Nanobody mutations at the interface with a Coleophoma 2'-5' RNA ligase superfamily protein

Target, a 2'-5' RNA ligase superfamily-domain-containing protein from Coleophoma (possibly one domain of it): MQPLIITLRLNAATEAILTALRTRYFPRQLNHLSSHITLFHALPGTSQHLVSHQLQHVTSAMAAFTVQVSSPFAMGKKGVALNVVSSDIGSLHKQLLDAWKAEKIALTSQDDNVKKHAHVTVQNKVGEEVARKTLGELTAQWEPKMATAEGLRLWRYEQGGEWTFLEEFRFQDRNWARQ

Starting binder, a 126-residue nanobody: QVQLQESGGGLVQAGGSLRLSCAASGGTLSNYYLAWFRQAPGKAREFAAGINWDDDSTDYEDSVKGRFTISRDNAKNTMYLQMNSLKPEDTAVYYCAAVPLLKYGGTSGLSGKAYWGKGTQVTVSS

Predicted complex (target, then binder):
Amino acid sequence: MQPLIITLRLNAATEAILTALRTRYFPRQLNHLSSHITLFHALPGTSQHLVSHQLQHVTSAMAAFTVQVSSPFAMGKKGVALNVVSSDIGSLHKQLLDAWKAEKIALTSQDDNVKKHAHVTVQNKVGEEVARKTLGELTAQWEPKMATAEGLRLWRYEQGGEWTFLEEFRFQDRNWARQ
Amino acid sequence: QVQLQESGGGLVQAGGSLRLSCAASGGTLSNYYLAWFRQAPGKAREFAAGINWDDDSTDYEDSVKGRFTISRDNAKNTMYLQMNSLKPEDTAVYYCAAVPLLKYGGTSGLSGKAYWGKGTQVTVSS
Repeated sequence: MQPLIITLRLNAATEAILTALRTRYFPRQLNHLSSHITLFHALPGTSQHLVSHQLQHVTSAMAAFTVQVSSPFAMGKKGVALNVVSSDIGSLHKQLLDAWKAEKIALTSQDDNVKKHAHVTVQNKVGEEVARKTLGELTAQWEPKMATAEGLRLWRYEQGGEWTFLEEFRFQDRNWARQ
Repeated sequence: QVQLQESGGGLVQAGGSLRLSCAASGGTLSNYYLAWFRQAPGKAREFAAGINWDDDSTDYEDSVKGRFTISRDNAKNTMYLQMNSLKPEDTAVYYCAAVPLLKYGGTSGLSGKAYWGKGTQVTVSS
């Protein structure tokens, strides 16, 4: 059974901006995806119903929150990413991780600990000098941008690097000024 | 597979107006976010305006708010950018993009791939 992936959904305009960066910097022949912020990389495909249920449960009880798409950094020797900063990401990730552990879902080493850093990959699988040039360009040109985290997406990994979209789960609106 | 073609670019004096079109063929735009990006000489490509094809919500970069209006005609499968009060700083190649929204509905086979037009030049003379 193919593994499952969970990503954070941002507001559409920000996702379009980040996807444009991937179009520019990610090798064209390998660029199978729009921009994404991965929270869980390889959950067991056999757990899809349980995962979907917990995603719905958590998102129905959580309001949309602000993140900052922040500074670029080297992602190993072969890529560049942007930091995605918010304490709410850590809280969300911990809540989901605790739920997976309570349900005894088999976790890989990528997914079995609290995520300390979120990021969006702009470039990967390039030569080291290409990655260094990209990092220099983004450091000079990228200004940190505020964005809204609006929900979560569930995907199935496909061989060849494509992901099949399965389901979306929306956070609640923030409308406290009227209550 | 979606194909996008921009039109309506040209030369205009500062204070003037232009209307850009982005026509889509080869597929429906449901489940896509449509956007205009622009790239000035020597600068990075930047977001200008976008529209959610499913709910008509719109977004604008601060530098164009109040001057640019994005709209769509679903029957013609076409997005528009009305650009008023043009400034020399608006001179750029304008690109149309279609980025998947990926909504609940279980559309297997959607890969999250974005589509781009080839761009149309807008030149604003002082």

The site centers on a target helix whose Ala12, Ala13, Ala16, Ile17, Thr19, Ala20 and Thr23 meet the binder's Tyr33, Phe37, Phe47, Asp59, Val99 and Trp116. The binder's CDR3 loop also reaches target Ser34 and the strands carrying Arg153, Trp155 and Phe165. Numbering is sequential along each chain and follows no antibody scheme. All structures and effects on binding are computed estimates, and none is measured.

1. G112R replaces a CDR3 glycine whose backbone hydrogen-bonds to target Ser34. With this mutation, the binder is predicted to grip the target far worse than the starting design, which remains the baseline. No reliable pose emerges. Arginine may be too large for a spot where the two backbones approach so closely.

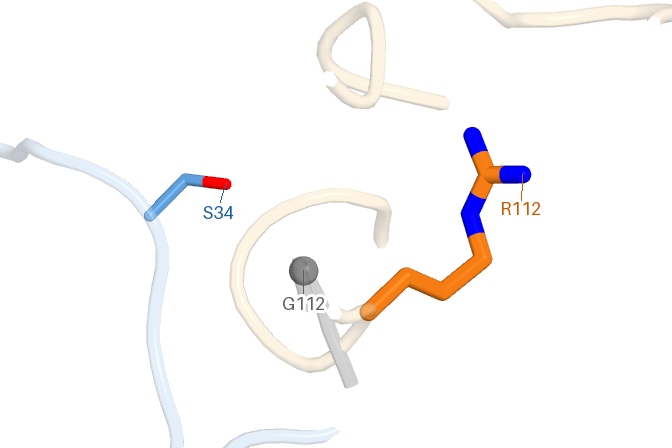
G112R near target Ser34, with the old side chain gray, the new one orange and the target blue. Only one of the repeated predictions is pictured each time, with dashes for its possible hydrogen bonds; the text follows the consensus of the predictions, so the two can differ.

2. Y33R, Y104F and L110E alter CDR1's Tyr33, which rests on target Ala12, Ala13 and Ala16, and two CDR3 residues: Tyr104, against target Glu167, and Leu110, which grazes target Trp163 to Phe165. The predicted outcome against the baseline is a large loss. The binder cannot be placed with confidence. Charge on the alanine patch is a plausible cause, though no mutation is isolated.

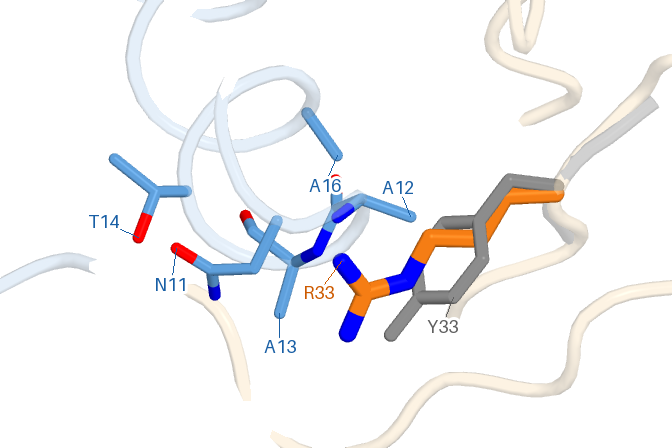
Y33R beside target Ala12, Ala13 and Ala16.

3. Y33D, L102T and T107Y change the same tyrosine, a CDR3 leucine lying against target Arg153, Trp155 and Phe165, and a CDR3 threonine with no lasting contact. The computed verdict is strongly destabilizing for binding. The pose is uncertain, but smaller polar residues at 33 and 102 would probably cover both the helix and the strands less well.

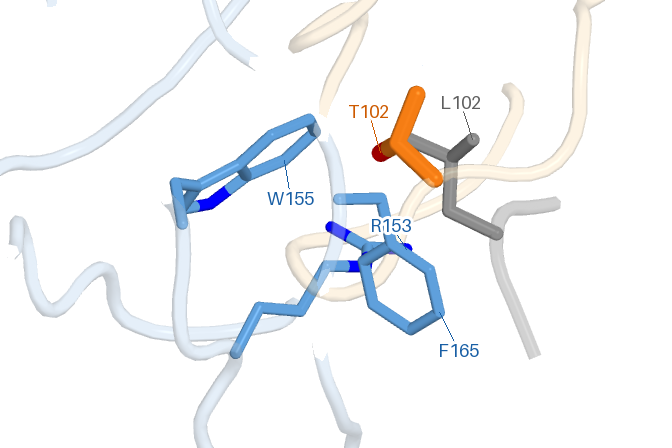
L102T beside target Arg153, Trp155 and Phe165.

4. V99W, L101A and G106N all fall in CDR3. Val99 sits on target Ala16 and Thr19, the Leu101 backbone hydrogen-bonds to target Arg153, and Gly106 has no consistent partner. Incorporating the three is expected to reduce affinity sharply. Without a dependable pose, crowding by tryptophan cannot be told apart from a change in loop shape.

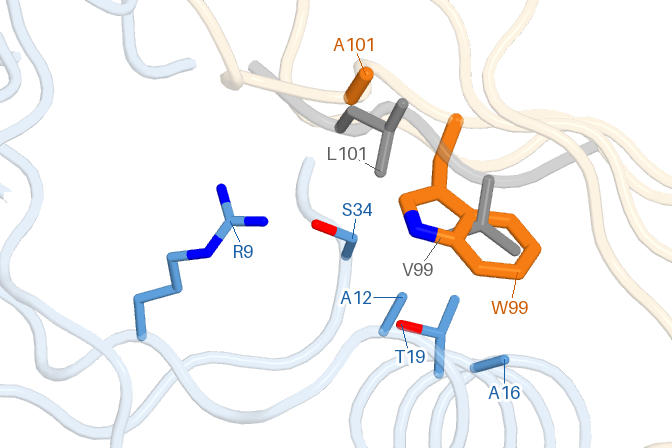
V99W and L101A with target Arg9, Ala12, Ala16 and Thr19.

5. L101F alone replaces the leucine that engages target Arg153 through its backbone. The predicted call is greatly enhanced binding, and this variant becomes the baseline. Phe101 lies against target Arg9, Asn11, Ala12 and Glu15, and binder Leu110 gains a backbone hydrogen bond with target Phe165. The broad ring likely covers surface at the start of the helix that leucine leaves unused, and it may help settle the rest of CDR3.

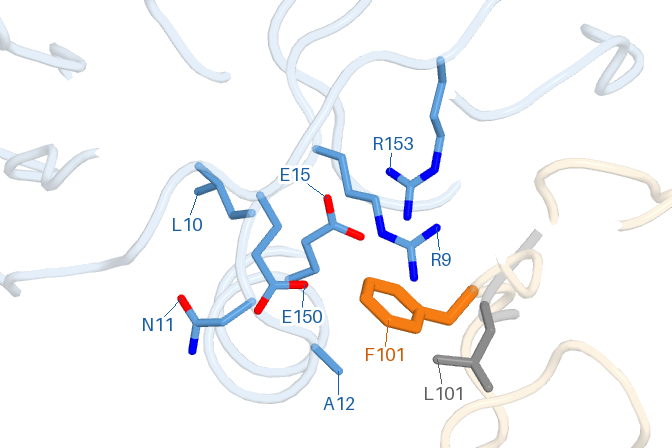
L101F among target Arg9, Asn11, Ala12, Glu15 and Arg153.

6. V99L, Y104G and L110Q act on the new baseline's CDR3. Val99 still meets target Ala16 and Thr19, and Leu110 both touches and hydrogen-bonds to target Phe165. Tyr104 now lies against target Arg9, Phe169 and Arg170, with hydrogen bonds to Arg9 and the Glu150 backbone. With these mutations, the modelled grip is far weaker. Leu99 keeps the helix contacts, Gly104 only skims the target, and Gln110 retains just the backbone bond. Binder Phe101 leaves target Arg9, Asn11 and Ala12 for Arg153. The lost packing probably outweighs new contacts from binder Pro100 to target Ser34 and from binder Ser108 to target Leu166.

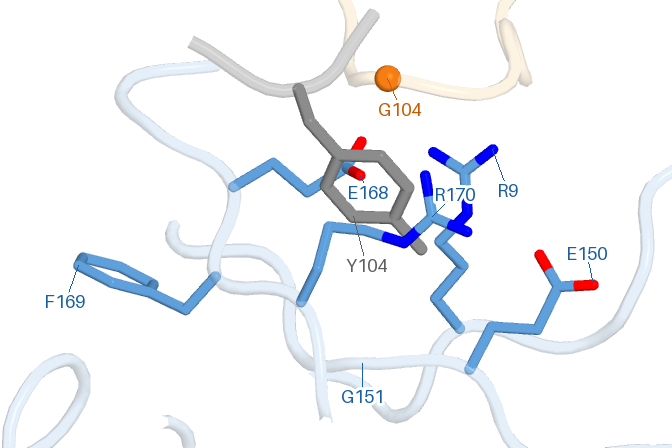
Y104G near target Arg9, Glu150, Phe169 and Arg170.

7. V99S, S108L and S111T change the helix-facing valine and two CDR3 serines, with Ser108 resting on target Leu166 and Ser111 brushing target Trp163. Relative to the baseline, the computed result is a heavy loss. No trustworthy pose is available. Serine at 99 may suit the methyl groups of target Ala16 and Thr19 poorly, but the other mutations could matter as much.

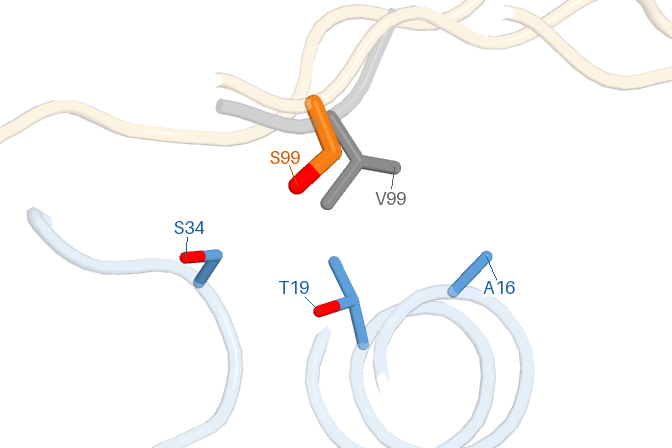
V99S near target Ala16, Thr19 and Ser34.

8. L102F, S111D and G112D are also in CDR3. Leu102 touches target Phe165 and hydrogen-bonds through its backbone to target Arg9, Ser111 skirts target Trp163, and Gly112 pairs with target Ser34. The variant is predicted to be severely destabilizing for binding. Its contacts are unresolved. Adjacent carboxylates would likely be costly to bury, particularly where one replaces glycine.

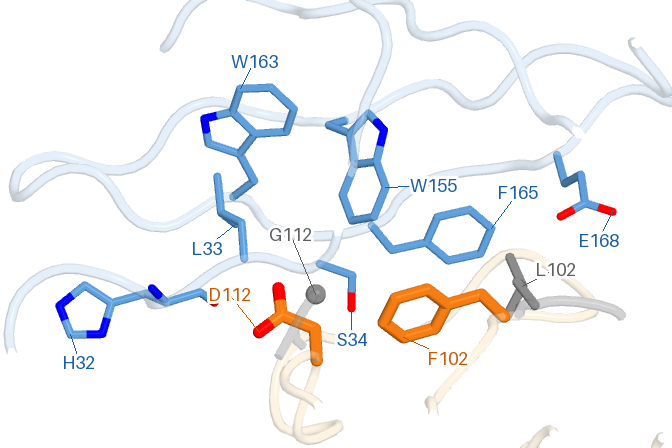
L102F and G112D with target Ser34, Trp155, Trp163 and Phe165.

9. A114V enlarges a CDR3 alanine in faint contact with target Thr19 and Ser34. Incorporating it is expected to cut affinity steeply. The binder has no reliable placement, and the slight original contacts do not explain so large an effect. A branched side chain may disturb the base of the loop.

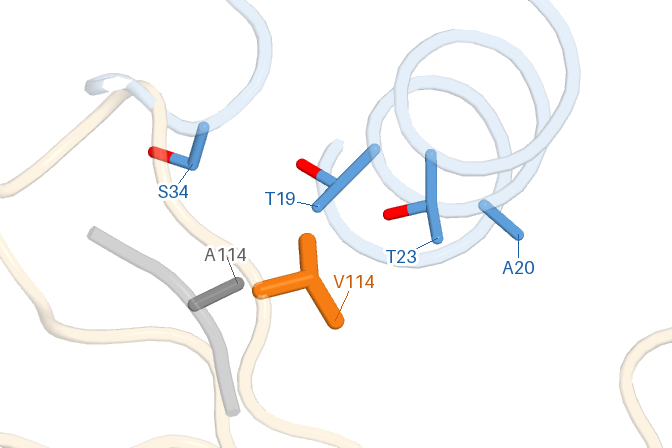
A114V near target Thr19, Ala20, Thr23 and Ser34.

10. Y104V removes the tyrosine that spans target Arg9, Phe169 and Arg170 and hydrogen-bonds to Arg9 and Glu150. The prediction calls for much reduced binding. Val104 reaches only Arg170, and binder Phe101 loses target Glu15. Valine apparently gives up the tyrosine's reach and hydrogen bonds without offering anything in return.

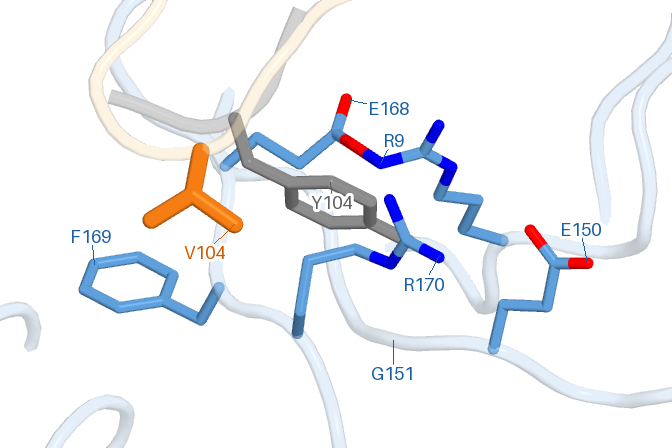
Y104V near target Arg9, Glu150, Phe169 and Arg170.

11. G112S adds a small side chain to the glycine paired with target Ser34. With it, the binder is modelled to hold the target far less well. Ser112 keeps the Ser34 bonds and adds contact with target Leu33 and Trp155, but binder Leu110 loses its backbone bond to target Phe165. Even serine seems to take enough room to shift the neighboring loop.

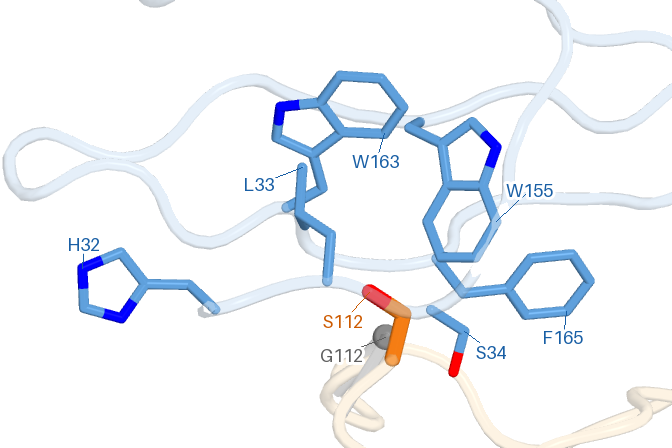
G112S among target Leu33, Ser34, Trp155 and Phe165.

12. Y33E, V99L and A114Y alter binder residues facing the target helix: Tyr33 on the alanine patch, Val99 on Ala16 and Thr19, and Ala114 just reaching Thr19. The expected outcome against the baseline is a large loss. No firm pose results. Charge at 33 and bulk at 114 are both suspects, the latter in line with A114V.

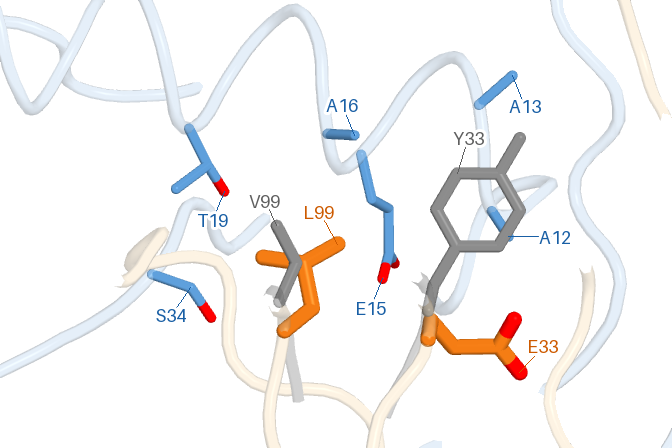
Y33E and V99L with target Ala12, Ala13, Ala16 and Thr19.

13. L110M replaces the leucine that lies against target Phe165 and pairs with its backbone. The computed verdict is highly destabilizing for binding. Met110 loses both interactions and only grazes target Trp155 and Trp163. Hydrophobicity alone appears insufficient here, and leucine's branched shape may keep this segment seated on the strand.

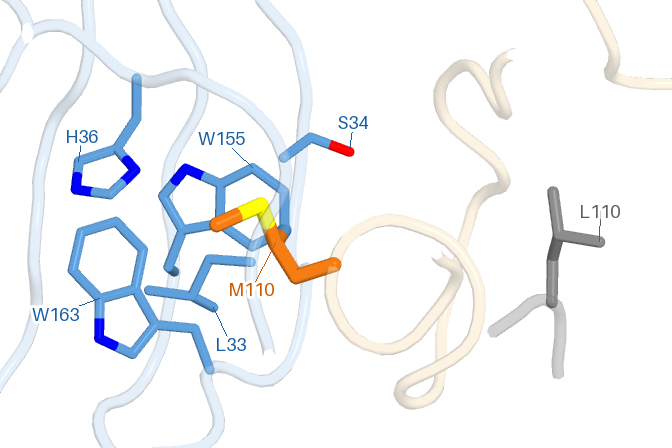
L110M near target Leu33, Ser34, Trp155 and Trp163.

14. V99F, L102P and Y104P change Val99 on the target helix, Leu102 at target Arg9 and Phe165, and Tyr104 at target Arg9, Glu150, Phe169 and Arg170. Incorporating them is predicted to boost affinity, and this variant becomes the baseline. Phe99 and Pro102 keep their predecessors' contacts, while Pro104 touches only Arg170, so the contacts do not explain the gain. The prolines may stiffen CDR3 in its bound shape, which valine at 104 would do less well, or Phe99 may cover the helix more fully. No single mutation can be credited.

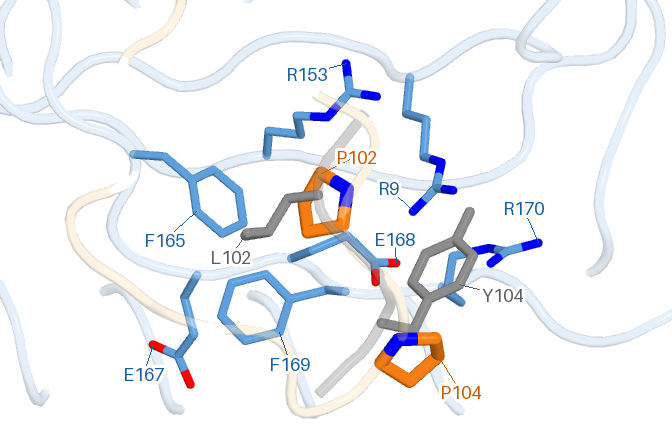
L102P and Y104P with target Arg9, Phe165 and Arg170.

15. F101L, P104G and S108T replace Phe101 on target Arg9, Asn11 and Ala12, Pro104 on target Arg170, and Ser108 on target Leu166. The predicted call is about the same binding, and the baseline stays. Leu101 has no persistent contact, while Gly104 and Thr108 merely brush target Phe165 and Thr164, respectively. These thinner contacts do not account for the tie. Phe101 may matter less once Phe99 and Pro102 are present.

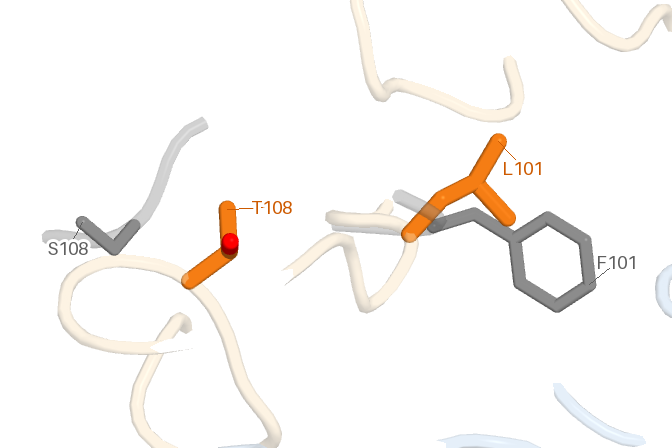
S108T and F101L, with no target residue close enough to draw.

The best design is variant 14, which carries V99F, L101F, L102P and Y104P. It has a confidently modelled interface and is predicted to bind far better than the starting design.

Final sequence: QVQLQESGGGLVQAGGSLRLSCAASGGTLSNYYLAWFRQAPGKAREFAAGINWDDDSTDYEDSVKGRFTISRDNAKNTMYLQMNSLKPEDTAVYYCAAFPFPKPGGTSGLSGKAYWGKGTQVTVSS

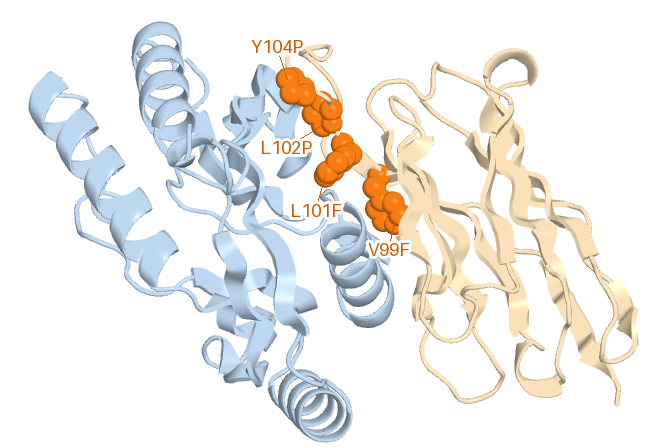
The final complex, with the target pale blue, the binder pale orange and side chains that differ from the start as orange spheres.

The predictions favor a largely aromatic cover for the target's alanine-rich helix, supplied by binder Tyr33, Phe37, Phe47, Phe99 and Trp116, although the framework positions are untested. Phenylalanine at binder 101, against target Arg9, Asn11 and Ala12, gives the only gain traceable to one mutation, but its value seems to depend on the surrounding loop. Prolines at 102 and 104 are favored in combination with Phe99.

The rest of CDR3 relies on close backbone pairing: binder Gly109 and Leu110 with target Phe165, and binder Gly112 with target Ser34 and Trp163. The predictions favor keeping leucine at 110, glycine at 112 and a small alanine at 114. They argue against a side chain at 112, methionine at 110 and valine at 104 or 114. Charge at binder 33 also looks unfavorable, though it appears only alongside other mutations.